How does a small protein grip a sheet whose greasy side chains lie among charged ones? That is the problem posed by this site on a bacterial DUF1330 domain-containing protein, where valines and leucines sit beside arginines and acidic residues, and stretches of backbone are open to hydrogen bonding. Every structure and binding outcome here is computed, not measured.

Target sequence: MTAIVVARIRVTDADKYESYKPLSKQAIEEFGGRYLVRGAAPTTLEGKSDDVRYVVVEFASVEAATKFYDSPGYLRARQAREGASETVIDVVEGV

The starting design, an 83-residue minibinder, meets it with a helix and three strands: MSRKEIKKVIKKEALKKAKKLDKKYRKKVKKELKKRPDDADDPISFLTVFYMDVDGKYFEVYIVQMFDDGKYKVKVYKKQVKR

The predicted pose of the binder on its target:
Amino acid sequence: MTAIVVARIRVTDADKYESYKPLSKQAIEEFGGRYLVRGAAPTTLEGKSDDVRYVVVEFASVEAATKFYDSPGYLRARQAREGASETVIDVVEGV
Amino acid sequence: MSRKEIKKVIKKEALKKAKKLDKKYRKKVKKELKKRPDDADDPISFLTVFYMDVDGKYFEVYIVQMFDDGKYKVKVYKKQVKR
Repeated sequence: MTAIVVARIRVTDADKYESYKPLSKQAIEEFGGRYLVRGAAPTTLEGKSDDVRYVVVEFASVEAATKFYDSPGYLRARQAREGASETVIDVVEGV
Repeated sequence: MSRKEIKKVIKKEALKKAKKLDKKYRKKVKKELKKRPDDADDPISFLTVFYMDVDGKYFEVYIVQMFDDGKYKVKVYKKQVKR
């Protein structure tokens, strides 16, 4: 069963946030992640859209996604974005 | 309702919404392909997020419509959330 990691991101320091991008990409690829959505705002069907960008990465399983998130490589990426964004990250199972 | 039945209901509704957005999405894909180098192979993706109740449970549903490897694809994901 596939799963996705969904990051909802509001960037508050764009220059600092650029350091995160290559580190996160490297960590994602190391654990076999595949980008489905890279920094897009969703289509708003109702209400007012906000300034939130989504990154969606597909993994083979919830276990693989969790191992990616807990990896030393992703820890380094998280440190690089510290103070540069308001970020919420979830693991979501496929339908 | 079982987990399988809930997934089926959510997938059916998500695909219905994807169908309504398909013309707009394909127009955007064609526009983007005109701009791209011929050898670019990254997917062109559009995300829709919506919410629905199923069997007394509230779900956040993700629709990913993608153009990848010359094909249009739709993927659906869900997360149970609180109202």

Each trial mutates the template, meaning the best design so far, and is compared with it. Residues belong to the binder unless marked as the target's.

Lys78, in the third strand, pairs its backbone with target Glu93 and rests against target Val95. Does Lys78 to Met weaken or strengthen binding?

Prediction: It strengthens binding, and the variant becomes the template. Methionine keeps both contacts and also lies against target Glu93, while Lys7 gains a salt bridge to that glutamate and a hydrogen bond to the backbone of target Gly94. An uncharged side chain may fit more snugly here and leave the acid available to Lys7.

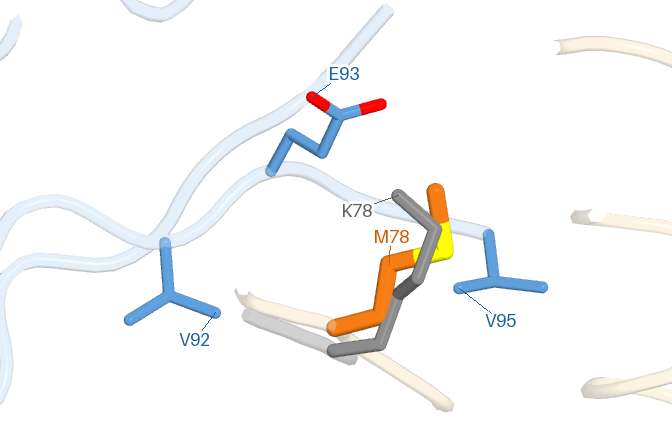
Lys78 to Met beside target Val92, Glu93 and Val95, with the old side chain gray, the new one orange and target residues blue. These views use one predicted model apiece and draw its polar contacts as dashes; some don't hold up in repeat predictions, and the text doesn't count them.

Asp41, in a loop, has no lasting target contact; Tyr62, in the second strand, touches target Val6 and Val92 and hydrogen-bonds to target Arg8. True or false: Asp41 to Glu with Tyr62 to Phe would outperform the template?

Prediction: True, and both mutations carry forward. Glu41 stays free, and Phe62 keeps both valine contacts without the hydrogen bond. A plain ring may suit these nonpolar neighbours better, though neither mutation is tested alone.

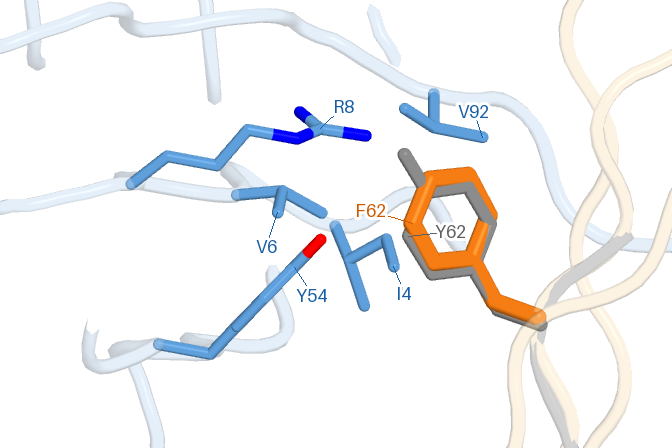
Tyr62 to Phe among target Ile4, Val6, Arg8, Tyr54 and Val92.

In the second strand, Met66 leans on target Leu36 and Asp68 forms a salt bridge with target Arg34. May I ask whether Met66 to Gln with Asp68 to Ser reduces the binder's hold?

Prediction: Yes, the hold is reduced. Gln66 only grazes the leucine, and Ser68 has no steady partner. Losing either the nonpolar contact or the charge pair could account for this.

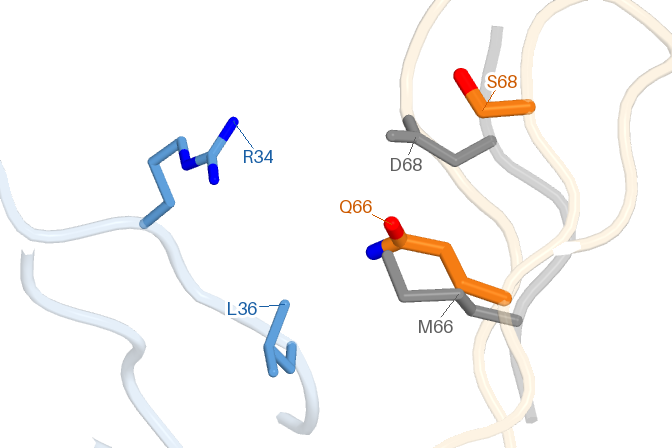
Met66 to Gln and Asp68 to Ser near target Arg34 and Leu36.

On the helix, Ile10 brushes target Val95 and Lys17 brushes target Leu45. Leu47, in the first strand, contacts target Pro42 and Tyr54 and pairs backbones with target Thr43. How do Ile10 to Thr, Lys17 to Asn and Leu47 to Met alter recognition?

Prediction: Recognition worsens. Both helix positions lose touch, and Met47 shifts to target Val37, Tyr54 and Val56 without the backbone bond. The first strand may be less well anchored, but the three effects cannot be separated.

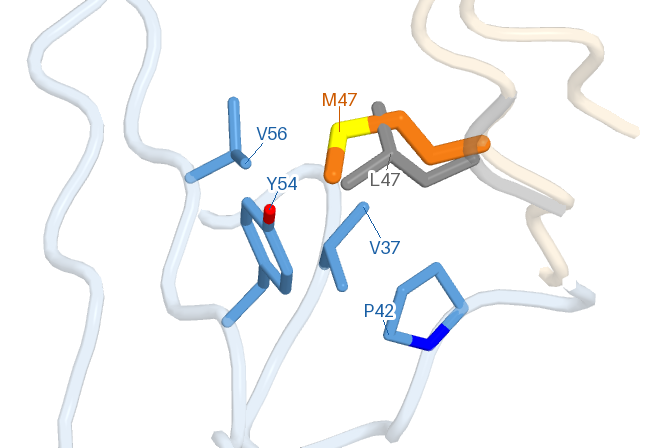
Leu47 to Met with target Val37, Pro42, Tyr54 and Val56.

Lys17 skims target Leu45; in the first strand, Phe46 skims target Thr43, and Val49 lightly meets target Pro42, Thr43 and Tyr54. Might Lys17 to Ile, Phe46 to Met and Val49 to Ile give poorer binding?

Prediction: No; this variant should bind better, and it becomes the template. Positions 17 and 46 remain marginal contacts, whereas Ile49 settles against target Pro42 and Tyr54. Its extra carbon plausibly closes a gap, although the other mutations may contribute.

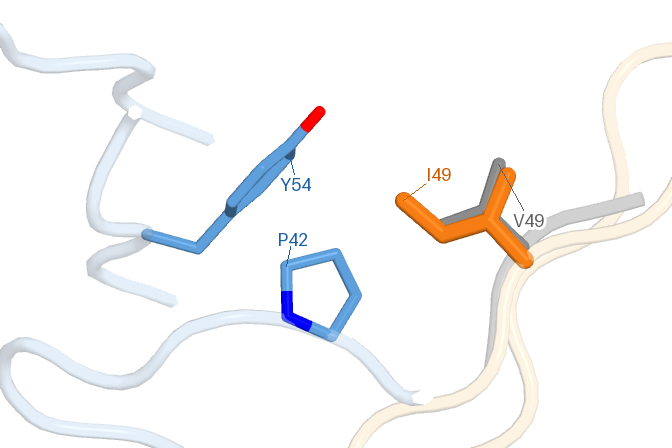
Val49 to Ile beside target Pro42 and Tyr54.

Lys7, on the helix, engages target Glu93, Gly94 and Val95. Lys79, in the third strand, touches target Val92 and forms a salt bridge with target Asp90. Does Lys7 to Glu with Lys79 to His weaken or strengthen binding?

Prediction: Neither; it is steady, and the template stays. Both salt bridges go, but Glu7 still touches target Val95, and His79 touches target Asp90 and Val92. These charge pairs may add little, perhaps because water competes for them.

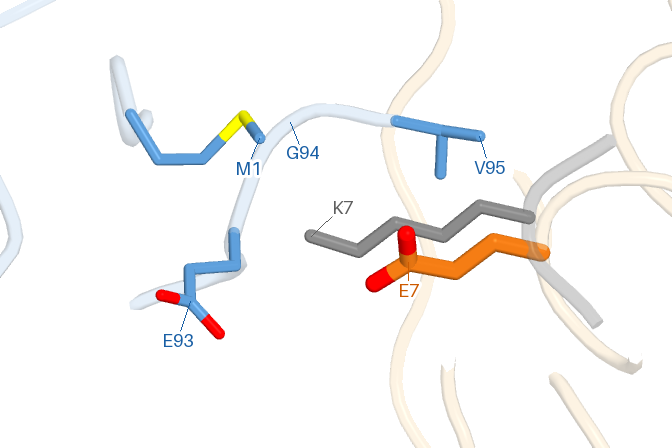
Lys7 to Glu near target Met1, Glu93, Gly94 and Val95.

Thr48, in the first strand, lies against target Thr43 and Leu45. In the third, Val76 touches and pairs backbones with target Val95, while Lys79 meets target Asp90 and Val92. True or false: Thr48 to Glu, Val76 to Phe and Lys79 to Tyr together would outperform the template?

Prediction: False, they would underperform by a wide margin. Glu48 makes only faint contact and Phe76 loses its partner. Tyr79 hydrogen-bonds to target Arg8, but salt bridges to target Asp90 and Glu93 disappear. A bulky ring disrupting the strand pairing at 76 is one plausible cause.

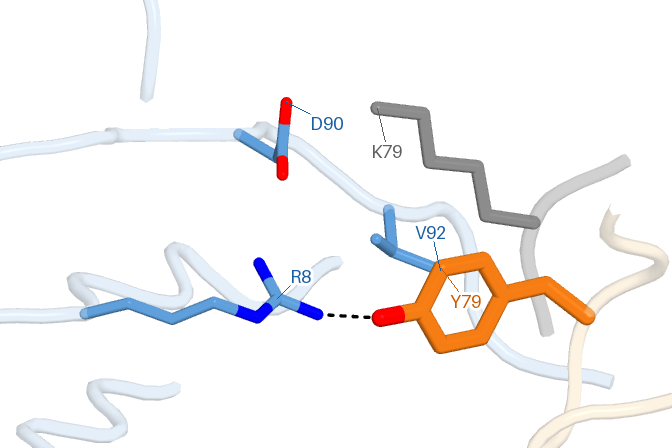
Lys79 to Tyr with target Arg8, Asp90 and Val92.

Lys7 reaches target Glu93, Gly94 and Val95, and Leu47 sits against target Pro42 and Tyr54. If I may ask, does Lys7 to Asn with Leu47 to Tyr loosen the hold?

Prediction: Yes, greatly. The binder can no longer be placed reliably on the target, so its contacts offer no explanation. Since position 7 accepts glutamate in an earlier trial, suspicion falls on tyrosine being too large at 47.

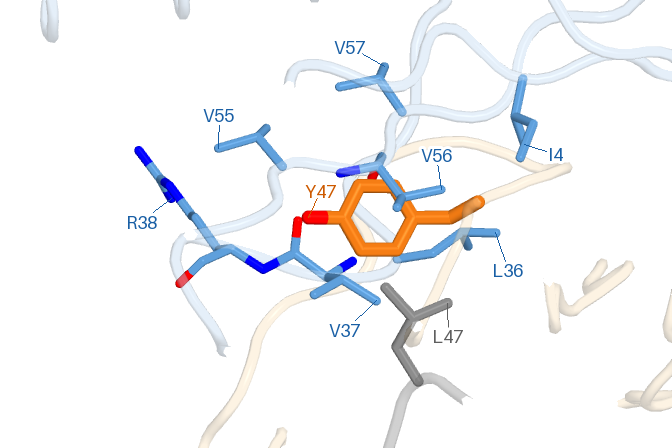
Leu47 to Tyr, overlaid on the template's pose, near target Ile4, Leu36 to Arg38 and Val55 to Val57.

Phe62 spans target Val6 and Val92. How does Phe62 to Leu alter recognition?

Prediction: Recognition worsens sharply. Leu62 keeps target Val6 but loses target Val92, and Met78 no longer nestles against target Glu93. Leucine is hydrophobic too, so the ring's breadth and flat shape probably matter.

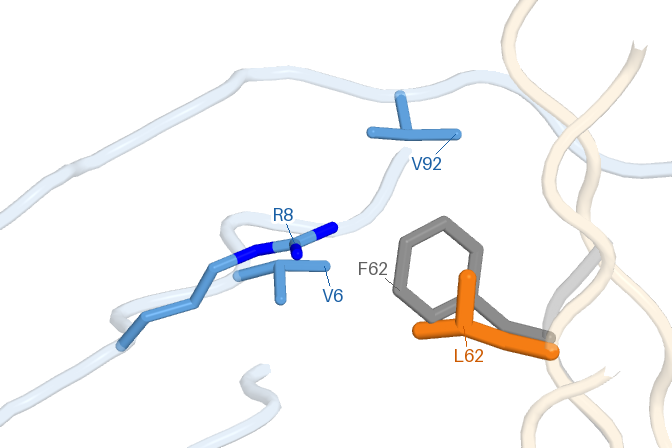
Phe62 to Leu beside target Val6, Arg8 and Val92.

Might Phe62 to Ile, replacing the same ring over those two target valines, be expected to bind more poorly?

Prediction: Yes, poorer binding is expected. Ile62 merely grazes target Ile4, Val6 and Val92, again suggesting that a smaller, branched side chain cannot replace the ring. The contacts do not clearly explain why leucine costs more.

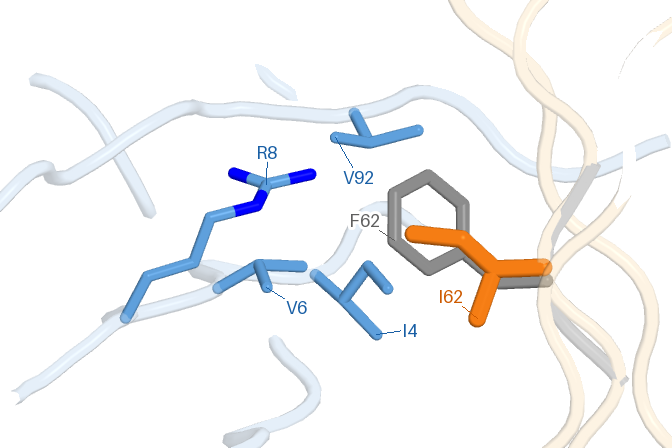
Phe62 to Ile among target Ile4, Val6, Arg8 and Val92.

Lys7 engages the target's last three residues, Leu47 meets target Pro42 and Tyr54, and Met66 covers target Leu36. Do Lys7 to Glu, Leu47 to Gly and Met66 to Leu weaken or strengthen binding?

Prediction: They weaken it severely. Glu7 retains only target Val95, Gly47 keeps only its backbone bond to target Thr43, and Leu66 just brushes target Arg34 and Leu36. Removing the side chain at 47 probably leaves a hollow, which looser contact at 66 may compound.

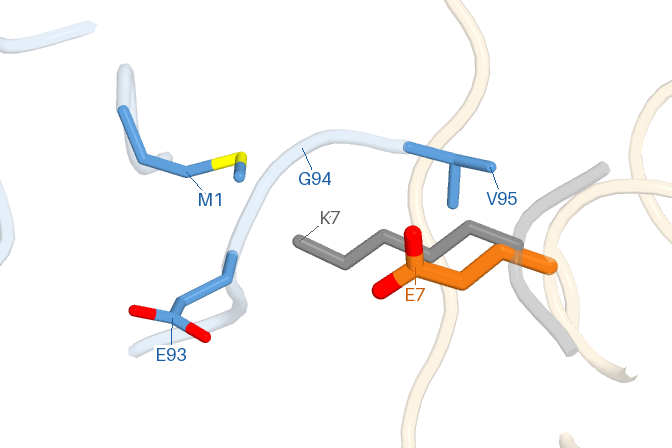
Lys7 to Glu alongside target Met1, Glu93, Gly94 and Val95.

Ile17 makes glancing contact with target Leu45. True or false: Ile17 to Val would outperform the template?

Prediction: False, the two would tie, so isoleucine stays. Valine touches the leucine just as lightly, suggesting that the missing carbon does little at this rim of the interface.

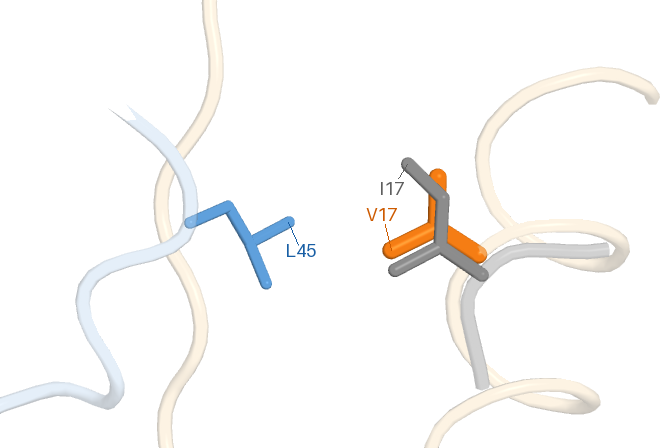
Ile17 to Val next to target Leu45.

Asp42, in a loop, forms a salt bridge with target Arg38. Tyr77, in the third strand, contacts target Ile4, Leu36, Glu93 and Gly94 and hydrogen-bonds to target Glu58. Would you mind saying whether Asp42 to Trp with Tyr77 to Gly reduces the hold?

Prediction: Yes, it does. Trp42 trades the salt bridge for contact with target Lys25, Tyr35 and Arg38, while Gly77 scarcely reaches the target. The new loop contacts apparently cannot repay the lost ring and charge pair.

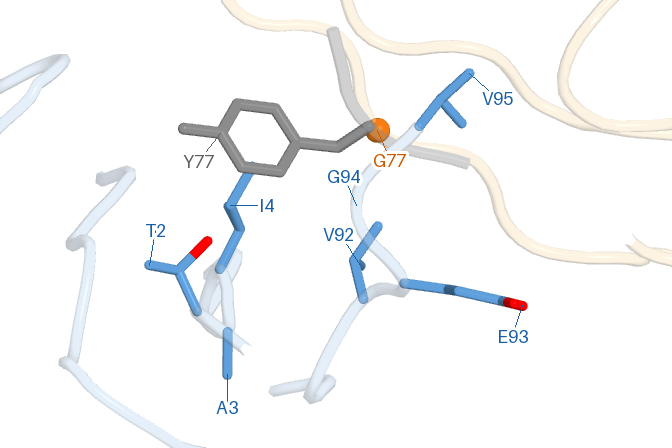
Tyr77 to Gly with target Thr2 to Ile4 and Val92 to Val95.

Pro43, in the loop, rests on target Leu36, and Leu47 on target Pro42 and Tyr54. How does Pro43 to Ile with Leu47 to Met alter recognition?

Prediction: Recognition is essentially unchanged, and the template is kept. Ile43 makes only light contacts. Met47 again reaches target Val37, Tyr54 and Val56, this time preserving the backbone bond to target Thr43. The earlier setback with methionine may therefore reflect that bond's loss or the accompanying helix mutations.

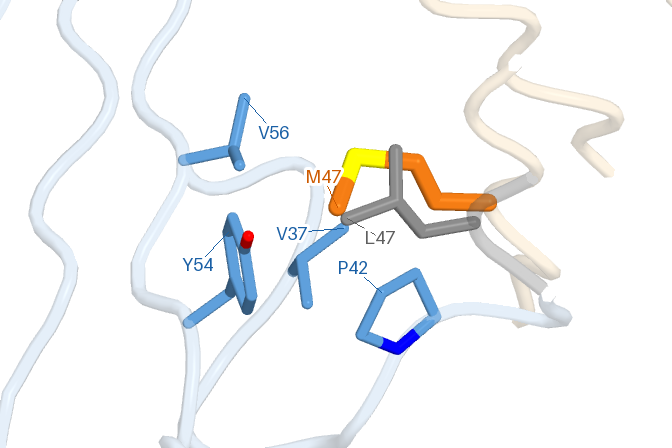
Leu47 to Met amid target Val37, Pro42, Tyr54 and Val56.

On the helix, Arg3 forms a salt bridge with target Glu93 and Ile17 skims target Leu45; Val64, in the second strand, touches target Val37. Might Arg3 to Ile, Ile17 to Met and Val64 to Ile give poorer binding?

Prediction: Yes, poorer binding is expected. Met17 meets target Leu45 more fully and Ile64 adds target Leu36 and Val56, but Ile3 has no partner, and Lys7 and Met78 ease away from target Glu93. The lost bridge or crowding at 64 may outweigh the added contacts.

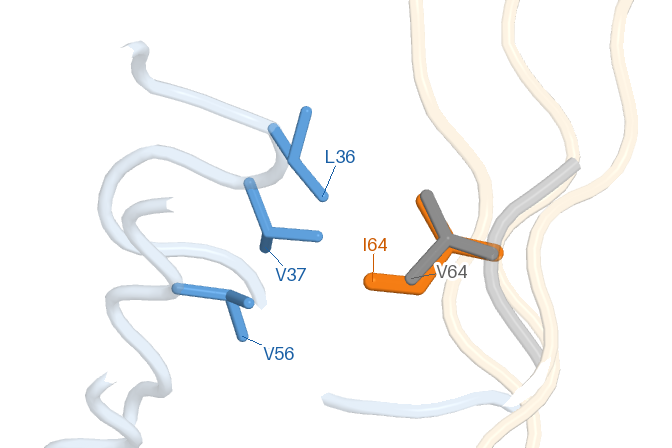
Val64 to Ile beside target Leu36, Val37 and Val56.

Arg3 pairs with target Glu93, Val64 touches target Val37, and Tyr77 hydrogen-bonds to target Glu58. Do Arg3 to Lys, Val64 to Ile and Tyr77 to Phe weaken or strengthen binding?

Prediction: They weaken it. Lys3 preserves the salt bridge, and Phe77 keeps the ring contacts but lacks the hydrogen bond. Ile64 again spreads onto target Leu36 and Val56 as contact around target Glu93 loosens. The repeat points toward crowding at 64, though the missing hydroxyl may also matter.

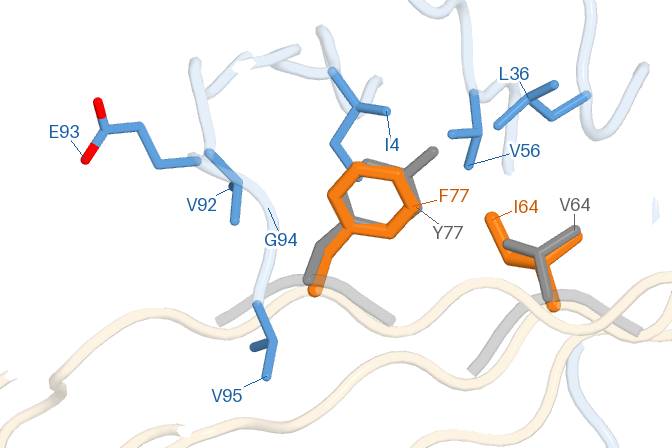
Tyr77 to Phe and Val64 to Ile with target Ile4, Leu36, Val56 and Val92 to Val95.

Leu21, on the helix, lies against target Leu45, Ile49 against target Pro42 and Tyr54, and Phe62 against target Val6 and Val92. True or false: Leu21 to Met, Ile49 to Leu and Phe62 to Ile together would outperform the template?

Prediction: False, they would fall far short. Leu49 keeps its contacts and adds backbone bonds to target Thr43 and Leu45, but Met21 and Ile62 touch the target only faintly. Ile62 is unfavorable alone, and the larger drop here suggests a further cost from its companions.

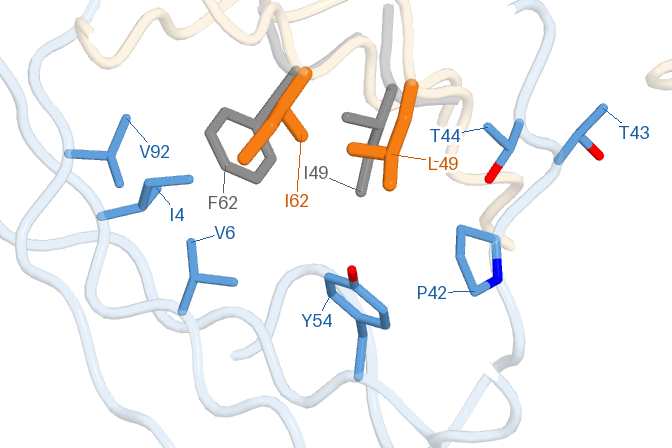
Ile49 to Leu and Phe62 to Ile near target Ile4, Val6, Pro42, Thr43, Tyr54 and Val92.

The best design overall carries Lys17 to Ile, Asp41 to Glu, Phe46 to Met, Val49 to Ile, Tyr62 to Phe and Lys78 to Met. It is predicted to bind far better than the starting design, with a confidently modelled interface.

Its sequence: MSRKEIKKVIKKEALKIAKKLDKKYRKKVKKELKKRPDDAEDPISMLTIFYMDVDGKYFEVFIVQMFDDGKYKVKVYMKQVKR

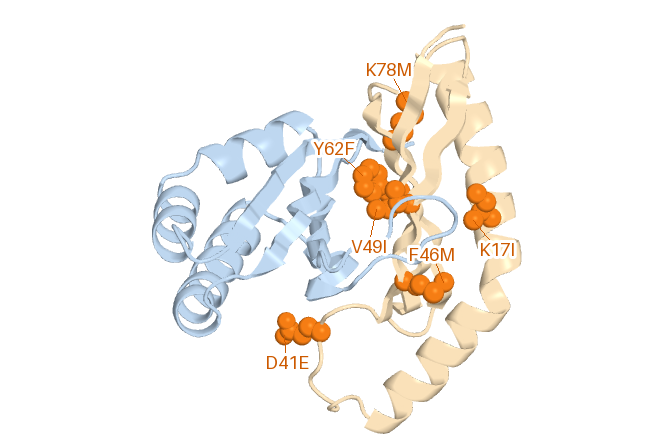
The whole final complex, with the target pale blue, the binder pale orange and side chains that differ from the start as orange spheres.

What does this target want from a binder?

The predictions favor a closely fitted nonpolar surface, held by backbone pairing from position 47 to target Thr43 and from positions 76 and 78 to target Val95 and Glu93. Single mutations give the clearest preferences: phenylalanine over leucine or isoleucine at 62, spanning target Val6 and Val92, and methionine over lysine at 78.

Combined mutations suggest leucine or possibly methionine at 47, isoleucine at 49, compact valines at 64 and 76, methionine at 66 and tyrosine at 77. Aspartates at 42 and 68, facing target Arg38 and Arg34, seem worth keeping, while the salt bridges from 7 and 79 appear more dispensable.

Variants that strip the side chain from 47 or 77, put an aromatic ring at 47 or 76, or enlarge 64 all fare worse, though always alongside other mutations. The predictions favor side chains that fill the available space while preserving the backbone pairing, and extra contacts alone do not ensure a better design.